The binder, a 66-residue minibinder, covers a surface of strands, loops and a little helix on a peptidyl-prolyl cis-trans isomerase from the Solemya velum gill symbiont. Every structure and outcome here is a computed prediction, untested by experiment.

Target sequence: MSNDINQPPEIITGSIVTMHFSLSLTDGSEAISTFGEEPAHFQMGDGTLMPTLEMVIFGLKQGDKHERILNELESFGPRDSKLVSELPLSDFPDDLQPEPGQIISFSADDGAEAPGEIQSVEDGIVTVDFNHPLAGRDVIFKVEILEVQNGGAM

Starting binder: GRRRVRVMALRRRPGKKSLFEPANWDVAAVDLEVPEDASDAEIRRLIRRLLKEAGYDGFAYNPEDQ

Structure prediction before any mutation:
């Protein structure tokens, strides 16, 4: 049945979506933005977006613009205090002087590499944070829907 | 005159689809030189341009720890 009902398609499960988006913080940080560049192109349910983000865009149509503040549970997750470690300064190579704000690559026992941010160096103790920089923060999710494609051919 | 600004540069790892998975991101501290009297907005535009030229997708200011 292809009688023309002239309604724009809405984003639903399985929709193919083309959209601009950005992830930013109120302090001016911007983790990523497609605005002014190539938009994102994906299918609802393919794992590109976490389910909570798919709920934000569900029901939107071509031309819709939307902005939502996401708490840490809806975005990069809470900061995990178990990812903050105190290491003796003596564990660092003599030619590496840790300073707050540095990112240093640390090797795990299994050979995996993990970046850690130096938070402080006090009294011979280096505090290292292995959390993602946006963990524990509210994130502004901004979208502009460019195209929605629904349905398959029979 | 110029002054230094340090930010956390952010880049998605290739071939990873999930935007909010922290392990899908590369993170680096980057020092940038900016004009001494640039406004905050001018600094953000400069940072974004320089980091994109270097292959990063974005940046974060370091949180205050004091």
């Amino acid at each position: 049945m292809s009688n023309d009902i002239n309604q724009p398609p809405e984003i639903i499960t399985g929709s193919i979506v083309t959209m601009h988006f950005s992830l930013s913080l109120t302090d001016g940080s911007e983790a990523i933005s497609t605005f002014g560049e190539e938009p994102a192109h994906f299918q609802m349910g393919d794992g590109t977006l976490m389910p909570t983000l798919e709920m934000v865009i569900f029901g939107l149509k071509q031309g819709d613009k939307h902005e939502r503040i996401l708490n840490e549970l809806e975005s990069f997750g809470p900061r995990d205090s178990k990812l903050v470690s105190e290491l003796p300064l003596s564990d660092f190579p003599d030619d590496l002087q840790p300073e707050p704000g540095q990112i240093i690559s640390f090797s795990a026992d299994d050979g995996a590499e993990a970046p850690g941010e130096i938070q402080s160096v006090e009294d011979g103790i280096v505090t290292v944070d292995f959390n993602h920089p946006l963990a524990g923060r509210d994130v502004i999710f901004k979208v502009e829907i460019l195209e929605v494609q629904n349905g398959g051919a029979m | 005159g110029r002054r230094r600004v340090r930010v956390m540069a952010l880049r998605r790892r290739p071939g990873k689809k999930s935007l909010f998975e922290p392990a899908n991101w590369d993170v680096a501290a980057v020092d940038l030189e900016v004009p001494e009297d640039a406004s905050d907005a001018e600094i953000r535009r400069l940072i974004r341009r320089l980091l994109k030229e270097a292959g990063y997708d974005g940046f974060a200011y370091n949180p205050e720890d004091q």

Each step mutates the running best, initially the starting binder. Mutations always belong to the binder, and their contact partners to the target.

Problem: Binder A29, on strand 2, rests against target I103; loop residue D65 has no steady partner. Does A29P+D65R represent an improvement in predicted binding?

Solution: No, a large regression, with no reliable placement of the binder. Proline lacks a backbone NH and may disrupt the strand, though the mutations' effects cannot be separated.

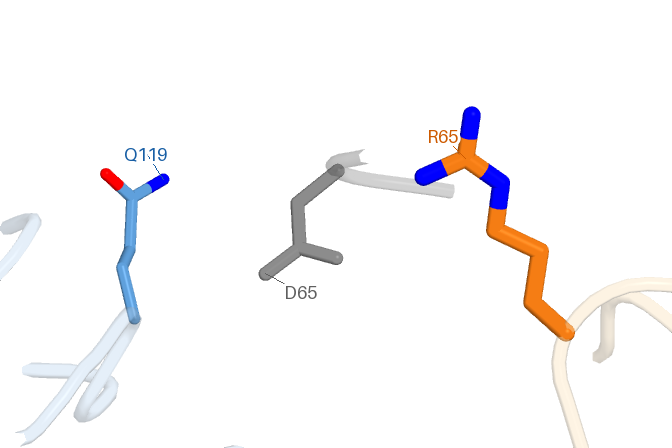
D65R near target Q119, overlaid on the earlier pose, with the old side chain gray, the new one orange and target residues blue. These views use one predicted model apiece and draw its polar contacts as dashes; the text counts only contacts that most of the models share.

Problem: Binder D57, on strand 3, touches target I32. In predicted binding, is D57I an improvement or a regression?

Solution: A severe regression, leaving the binding mode uncertain. Despite its hydrophobic neighbor, aspartate may serve a polar or structural role that isoleucine cannot fill.

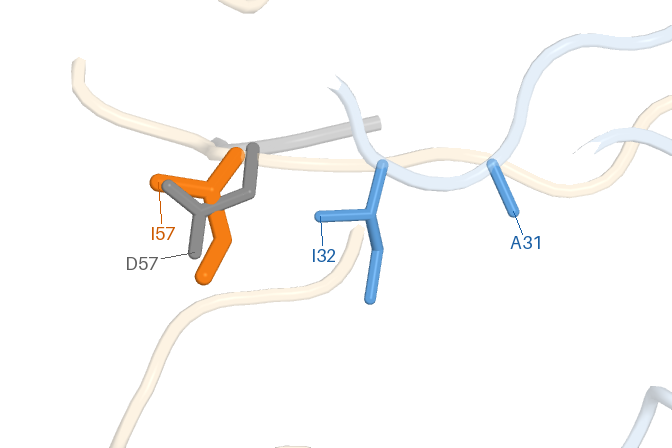
D57I beside target A31 and I32.

Problem: Binder L10, on strand 1, lies against target A31 and P133. If the running best acquires L10I, which way would modelled binding move?

Solution: Sharply downward, and no convincing complex emerges. The residues are equal in size, so isoleucine's branching nearer the backbone may be what fits poorly.

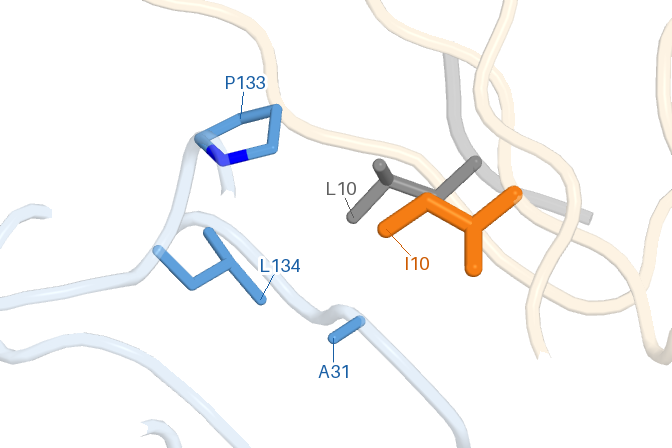
L10I with target A31, P133 and L134.

Problem: Binder loop residue S18 grazes target G47 and T48. Predict the consequence of S18N for target engagement.

Solution: Probably stronger engagement, so S18N is kept. N18 forms a backbone-to-backbone hydrogen bond with G47, while binder F20 trades target M50 for L49 and F141. Asparagine may favor a loop shape that seats better.

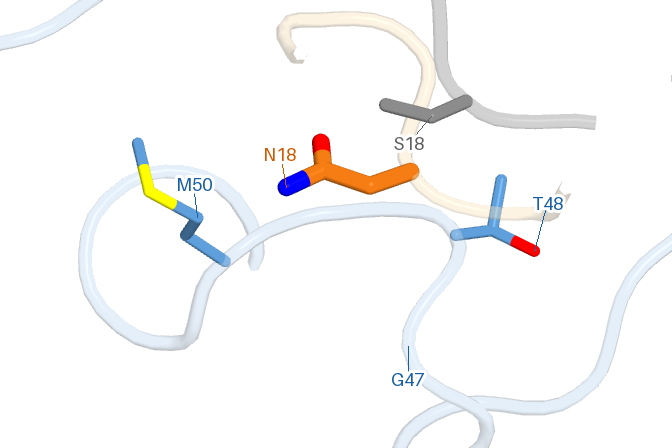
S18N with target G47, T48 and M50.

Problem: Binder loop residue E21 brushes target F76, and D57 now only skims I32 and S33. True or false: E21M+D57L would boost predicted affinity.

Solution: False; predicted affinity falls steeply, without a dependable pose. This again suggests that position 57 dislikes hydrophobic replacements, although E21M may contribute.

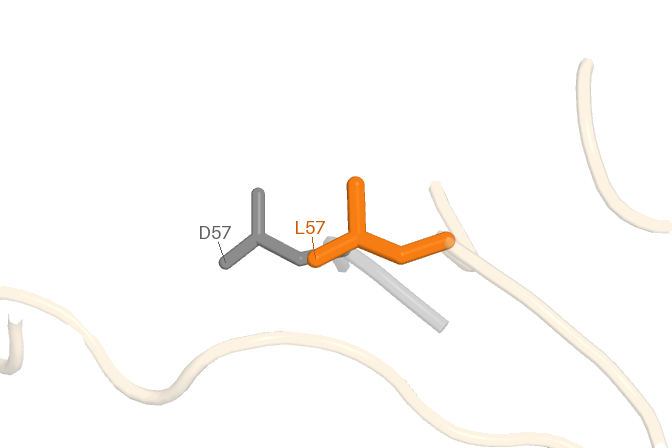
D57L, with no target residue close enough to draw.

Problem: Binder loop residue L19 contacts target F21 and T48, sharing a backbone hydrogen bond with the latter. Could L19N weaken the modelled interaction?

Solution: Yes, greatly; the binder finds no credible position. Polar asparagine probably cannot replace leucine's hydrophobic contact with the F21 ring.

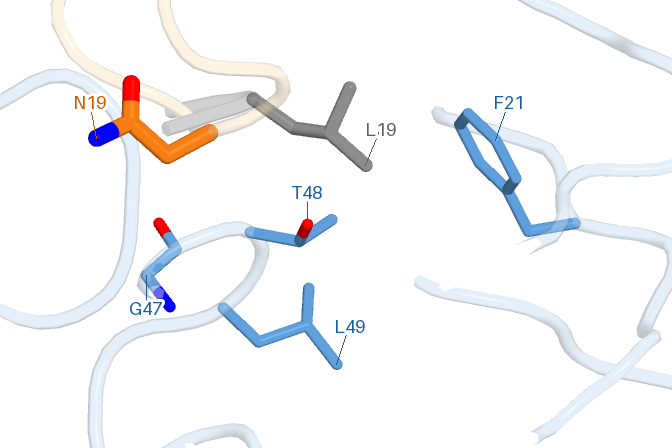
L19N overlaid on the earlier pose, with target F21, G47, T48 and L49.

Problem: Binder I47, in the helix, has no steady target contact, while D65 now sits near the similarly charged target E117. Does I47A+D65T improve predicted binding?

Solution: Yes, and both mutations carry forward. T65 touches target G101, A47 still has no steady partner, and binder M8 loses G116 and E117. Relief of charge repulsion is plausible but not isolated; D65R also removed that negative charge, yet fared badly alongside A29P.

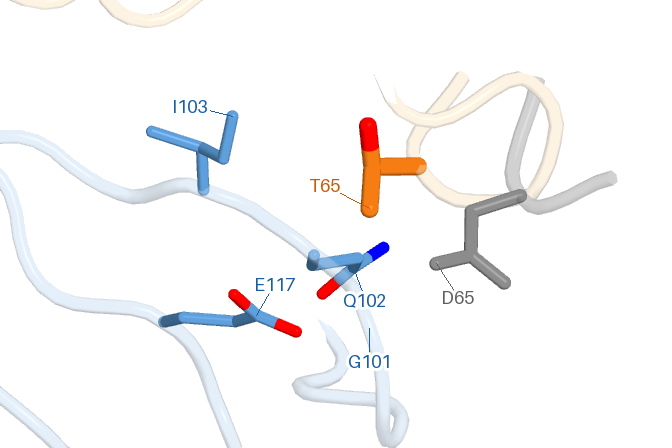
D65T with target G101, Q102, I103 and E117.

Problem: Binder R44, in the helix, leans on target S29. Is R44H an improvement or a regression in computed binding?

Solution: An improvement, giving a new running best. H44 keeps S29, reaches E30 and hydrogen-bonds to its backbone, while binder M8 regains E117. The shorter, stiffer side chain may position its polar group better.

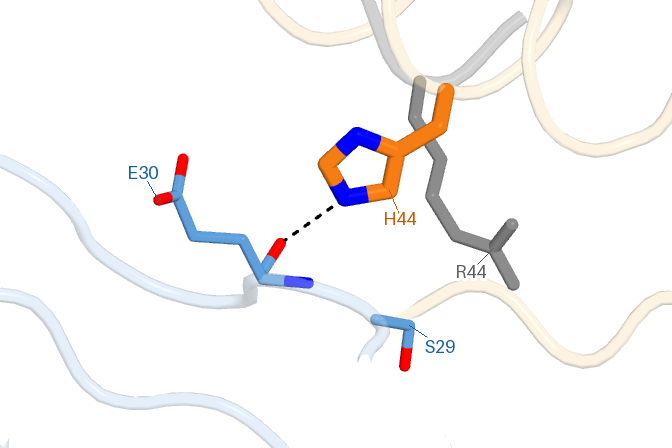
R44H with target S29 and E30.

Problem: Binder loop residue K17 forms a salt bridge with target D46; G58, on strand 3, lightly touches A31 and I32. Where would K17Y+G58Y move predicted binding?

Solution: Far downward, with no trustworthy pose. Tyrosine cannot make the salt bridge, and a ring replacing glycine may crowd the neighboring target strand. Either could matter.

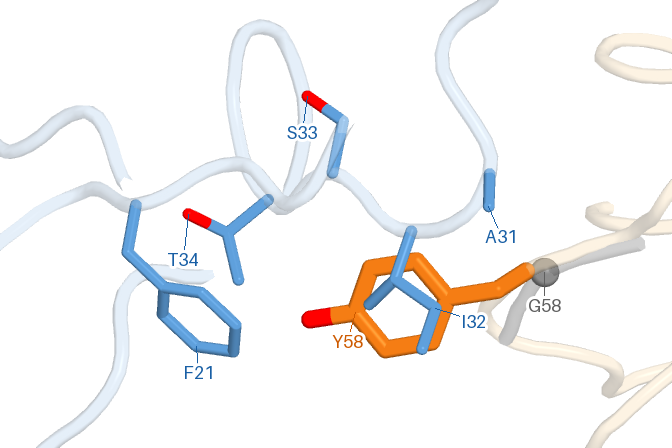
G58Y overlaid on the earlier pose, with target F21 and A31 through T34.

Problem: Binder M8, on strand 1, contacts target I103, P115, G116, E117 and P133; F59, on strand 3, shares a backbone hydrogen bond with A31. Predict the consequence of M8W+F59N for engagement.

Solution: Probably much weaker engagement, as no clear binding mode survives. Tryptophan may be too bulky, or losing phenylalanine may destabilize the binder's sheet.

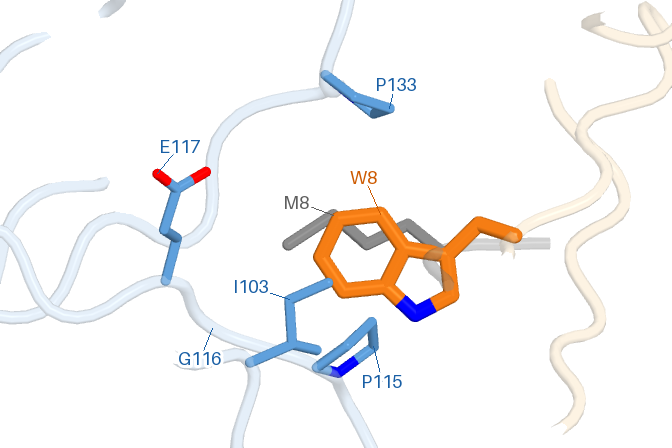
M8W overlaid on the earlier pose, with target I103, P115, G116, E117 and P133.

Problem: Binder P22, in a loop, and W25, on strand 2, both touch target F76 and H132, with W25 also reaching I32. True or false: P22R+W25F would raise modelled affinity.

Solution: False; modelled affinity drops heavily and the pose becomes unreliable. Losing proline's rigidity, shrinking the aromatic ring, or both may loosen this patch.

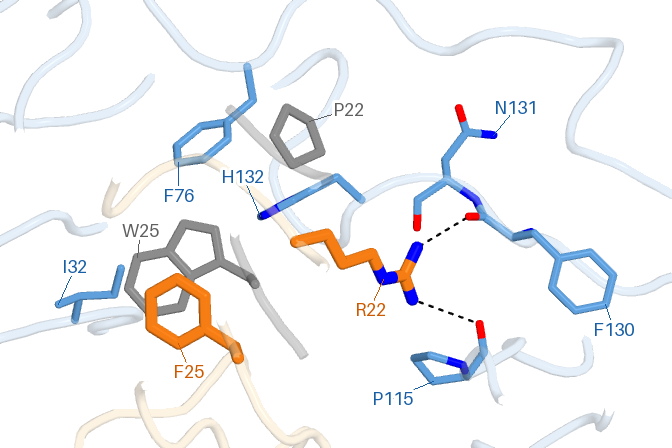
P22R+W25F with target residues including I32, F76 and H132.

Problem: Binder N18 touches target M50 and bonds to the G47 backbone; F59 bonds to the A31 backbone. Could N18D+F59Y weaken the predicted interaction?

Solution: Unlikely; it stays similar, and neither mutation is kept. D18 retains only M50, and binder K17 loses D46. Y59 gives up A31 but touches S29 and hydrogen-bonds to the G28 and E30 backbones. Gains and losses may cancel.

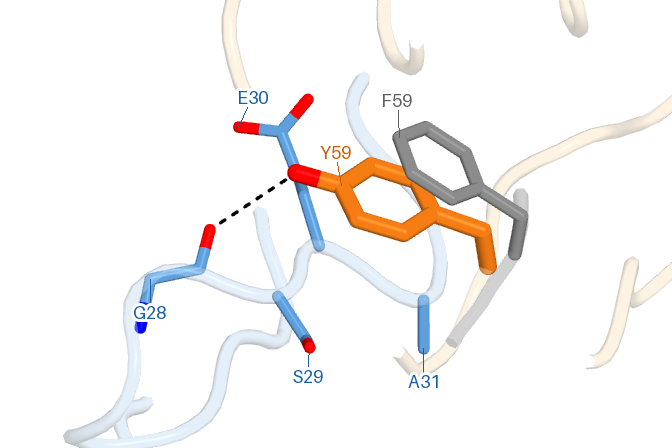
F59Y with target G28, S29, E30 and A31.

Problem: Binder K52, in the helix, touches target E37, and A60, on strand 3, touches P133. Does K52H+A60V represent an improvement in modelled binding?

Solution: Yes, and the pair joins the running best. Both residues keep their partners, so the contacts do not explain the gain. Valine suits strands and may fill more space beside P133, but neither mutation is tested alone.

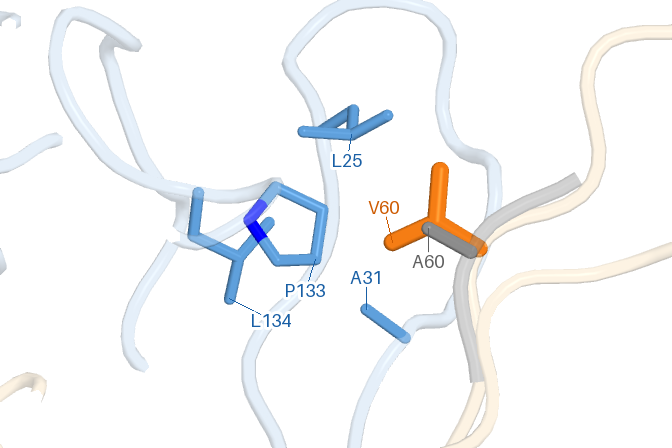
A60V with target L25, A31, P133 and L134.

Problem: Binder N18 now only grazes target G47, T48 and M50, while P22 rests against F76 and H132. For predicted binding, is N18H+P22V an improvement or a regression?

Solution: A large regression. H18 still brushes G47 and T48, V22 keeps proline's partners, and binder T65 loses a hydrogen bond to the G101 backbone. These modest shifts hardly explain the drop; loop shape may be responsible.

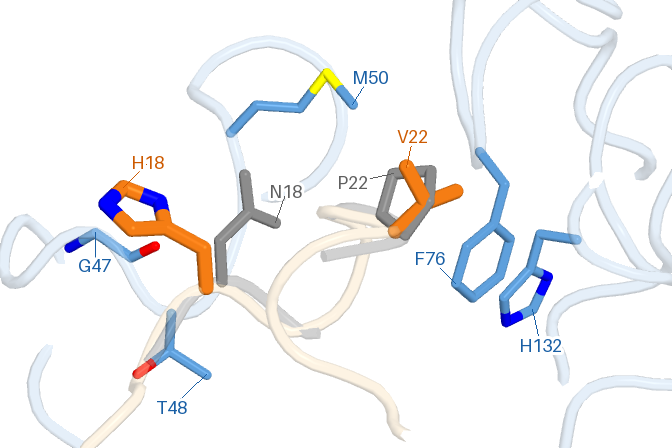
N18H+P22V with target G47, T48, M50, F76 and H132.

Problem: Binder M8 now contacts target I103 and P133, and K17 forms its salt bridge with D46. With M8L+K17Q, which way would computed binding move?

Solution: Probably nowhere, so the running best stands. L8 adds P115, Q17 loses the salt bridge, and the binder's tail rearranges around target G101, I103 and E117. The bridge appears dispensable, at least alongside M8L.

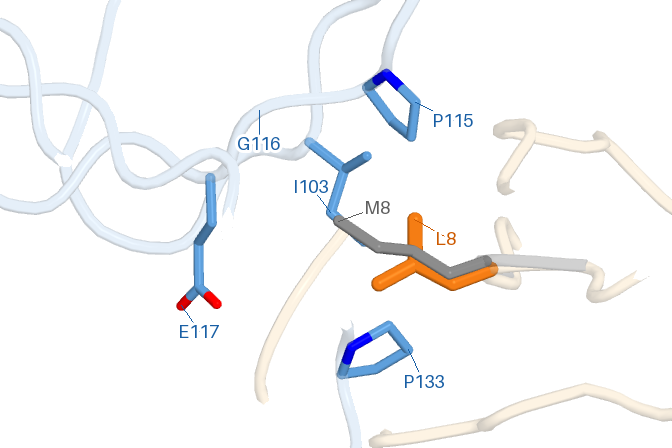
M8L with target I103, P115, G116, E117 and P133.

Problem: Binder loop residue F20 nestles among target L23, L49, L53, L70, S75, F76 and F141. Predict the consequence of F20W for engagement.

Solution: Probably weaker engagement. W20 keeps these partners except L49, suggesting that the larger ring fits this hydrophobic pocket less well.

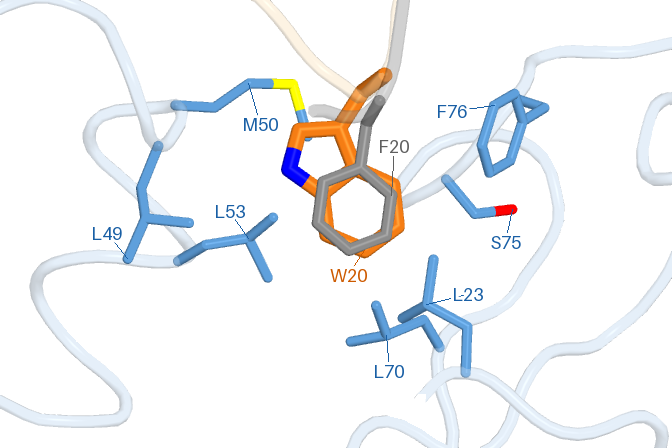
F20W with target L23, L49, M50, L53, L70, S75 and F76.

The best design overall carries S18N+R44H+I47A+K52H+A60V+D65T and is predicted to bind far better than the start.

Final binder: GRRRVRVMALRRRPGKKNLFEPANWDVAAVDLEVPEDASDAEIHRLARRLLHEAGYDGFVYNPETQ

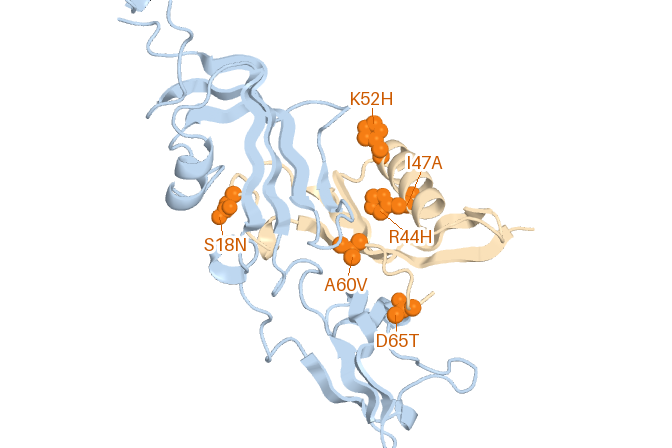
The final complex, target pale blue and binder pale orange, with side chains that differ from the start as orange spheres.

The predictions favor a hydrophobic center: binder F20 in the pocket around target L23, L53 and F76, L19 against F21, and P22 and W25 against F76 and H132. Around target P133, they favor medium-sized nonpolar side chains, with methionine or leucine at binder position 8, leucine at 10 and valines at 27 and 60.

Polar contacts complete the modelled interface. Binder L19 and F59 pair with the target backbone, H44 and R48 engage target E30, H52 meets E37, and neutral T65 bonds to G101. Asparagine is preferred to serine at binder position 18.

The predictions argue against isoleucine at binder position 10, polar asparagine at 19, tryptophan at 20 and hydrophobic replacements for D57. Proline at 29, bulky rings at 8 or 58, and replacing P22 or W25 also look risky, though that evidence comes only from paired mutations.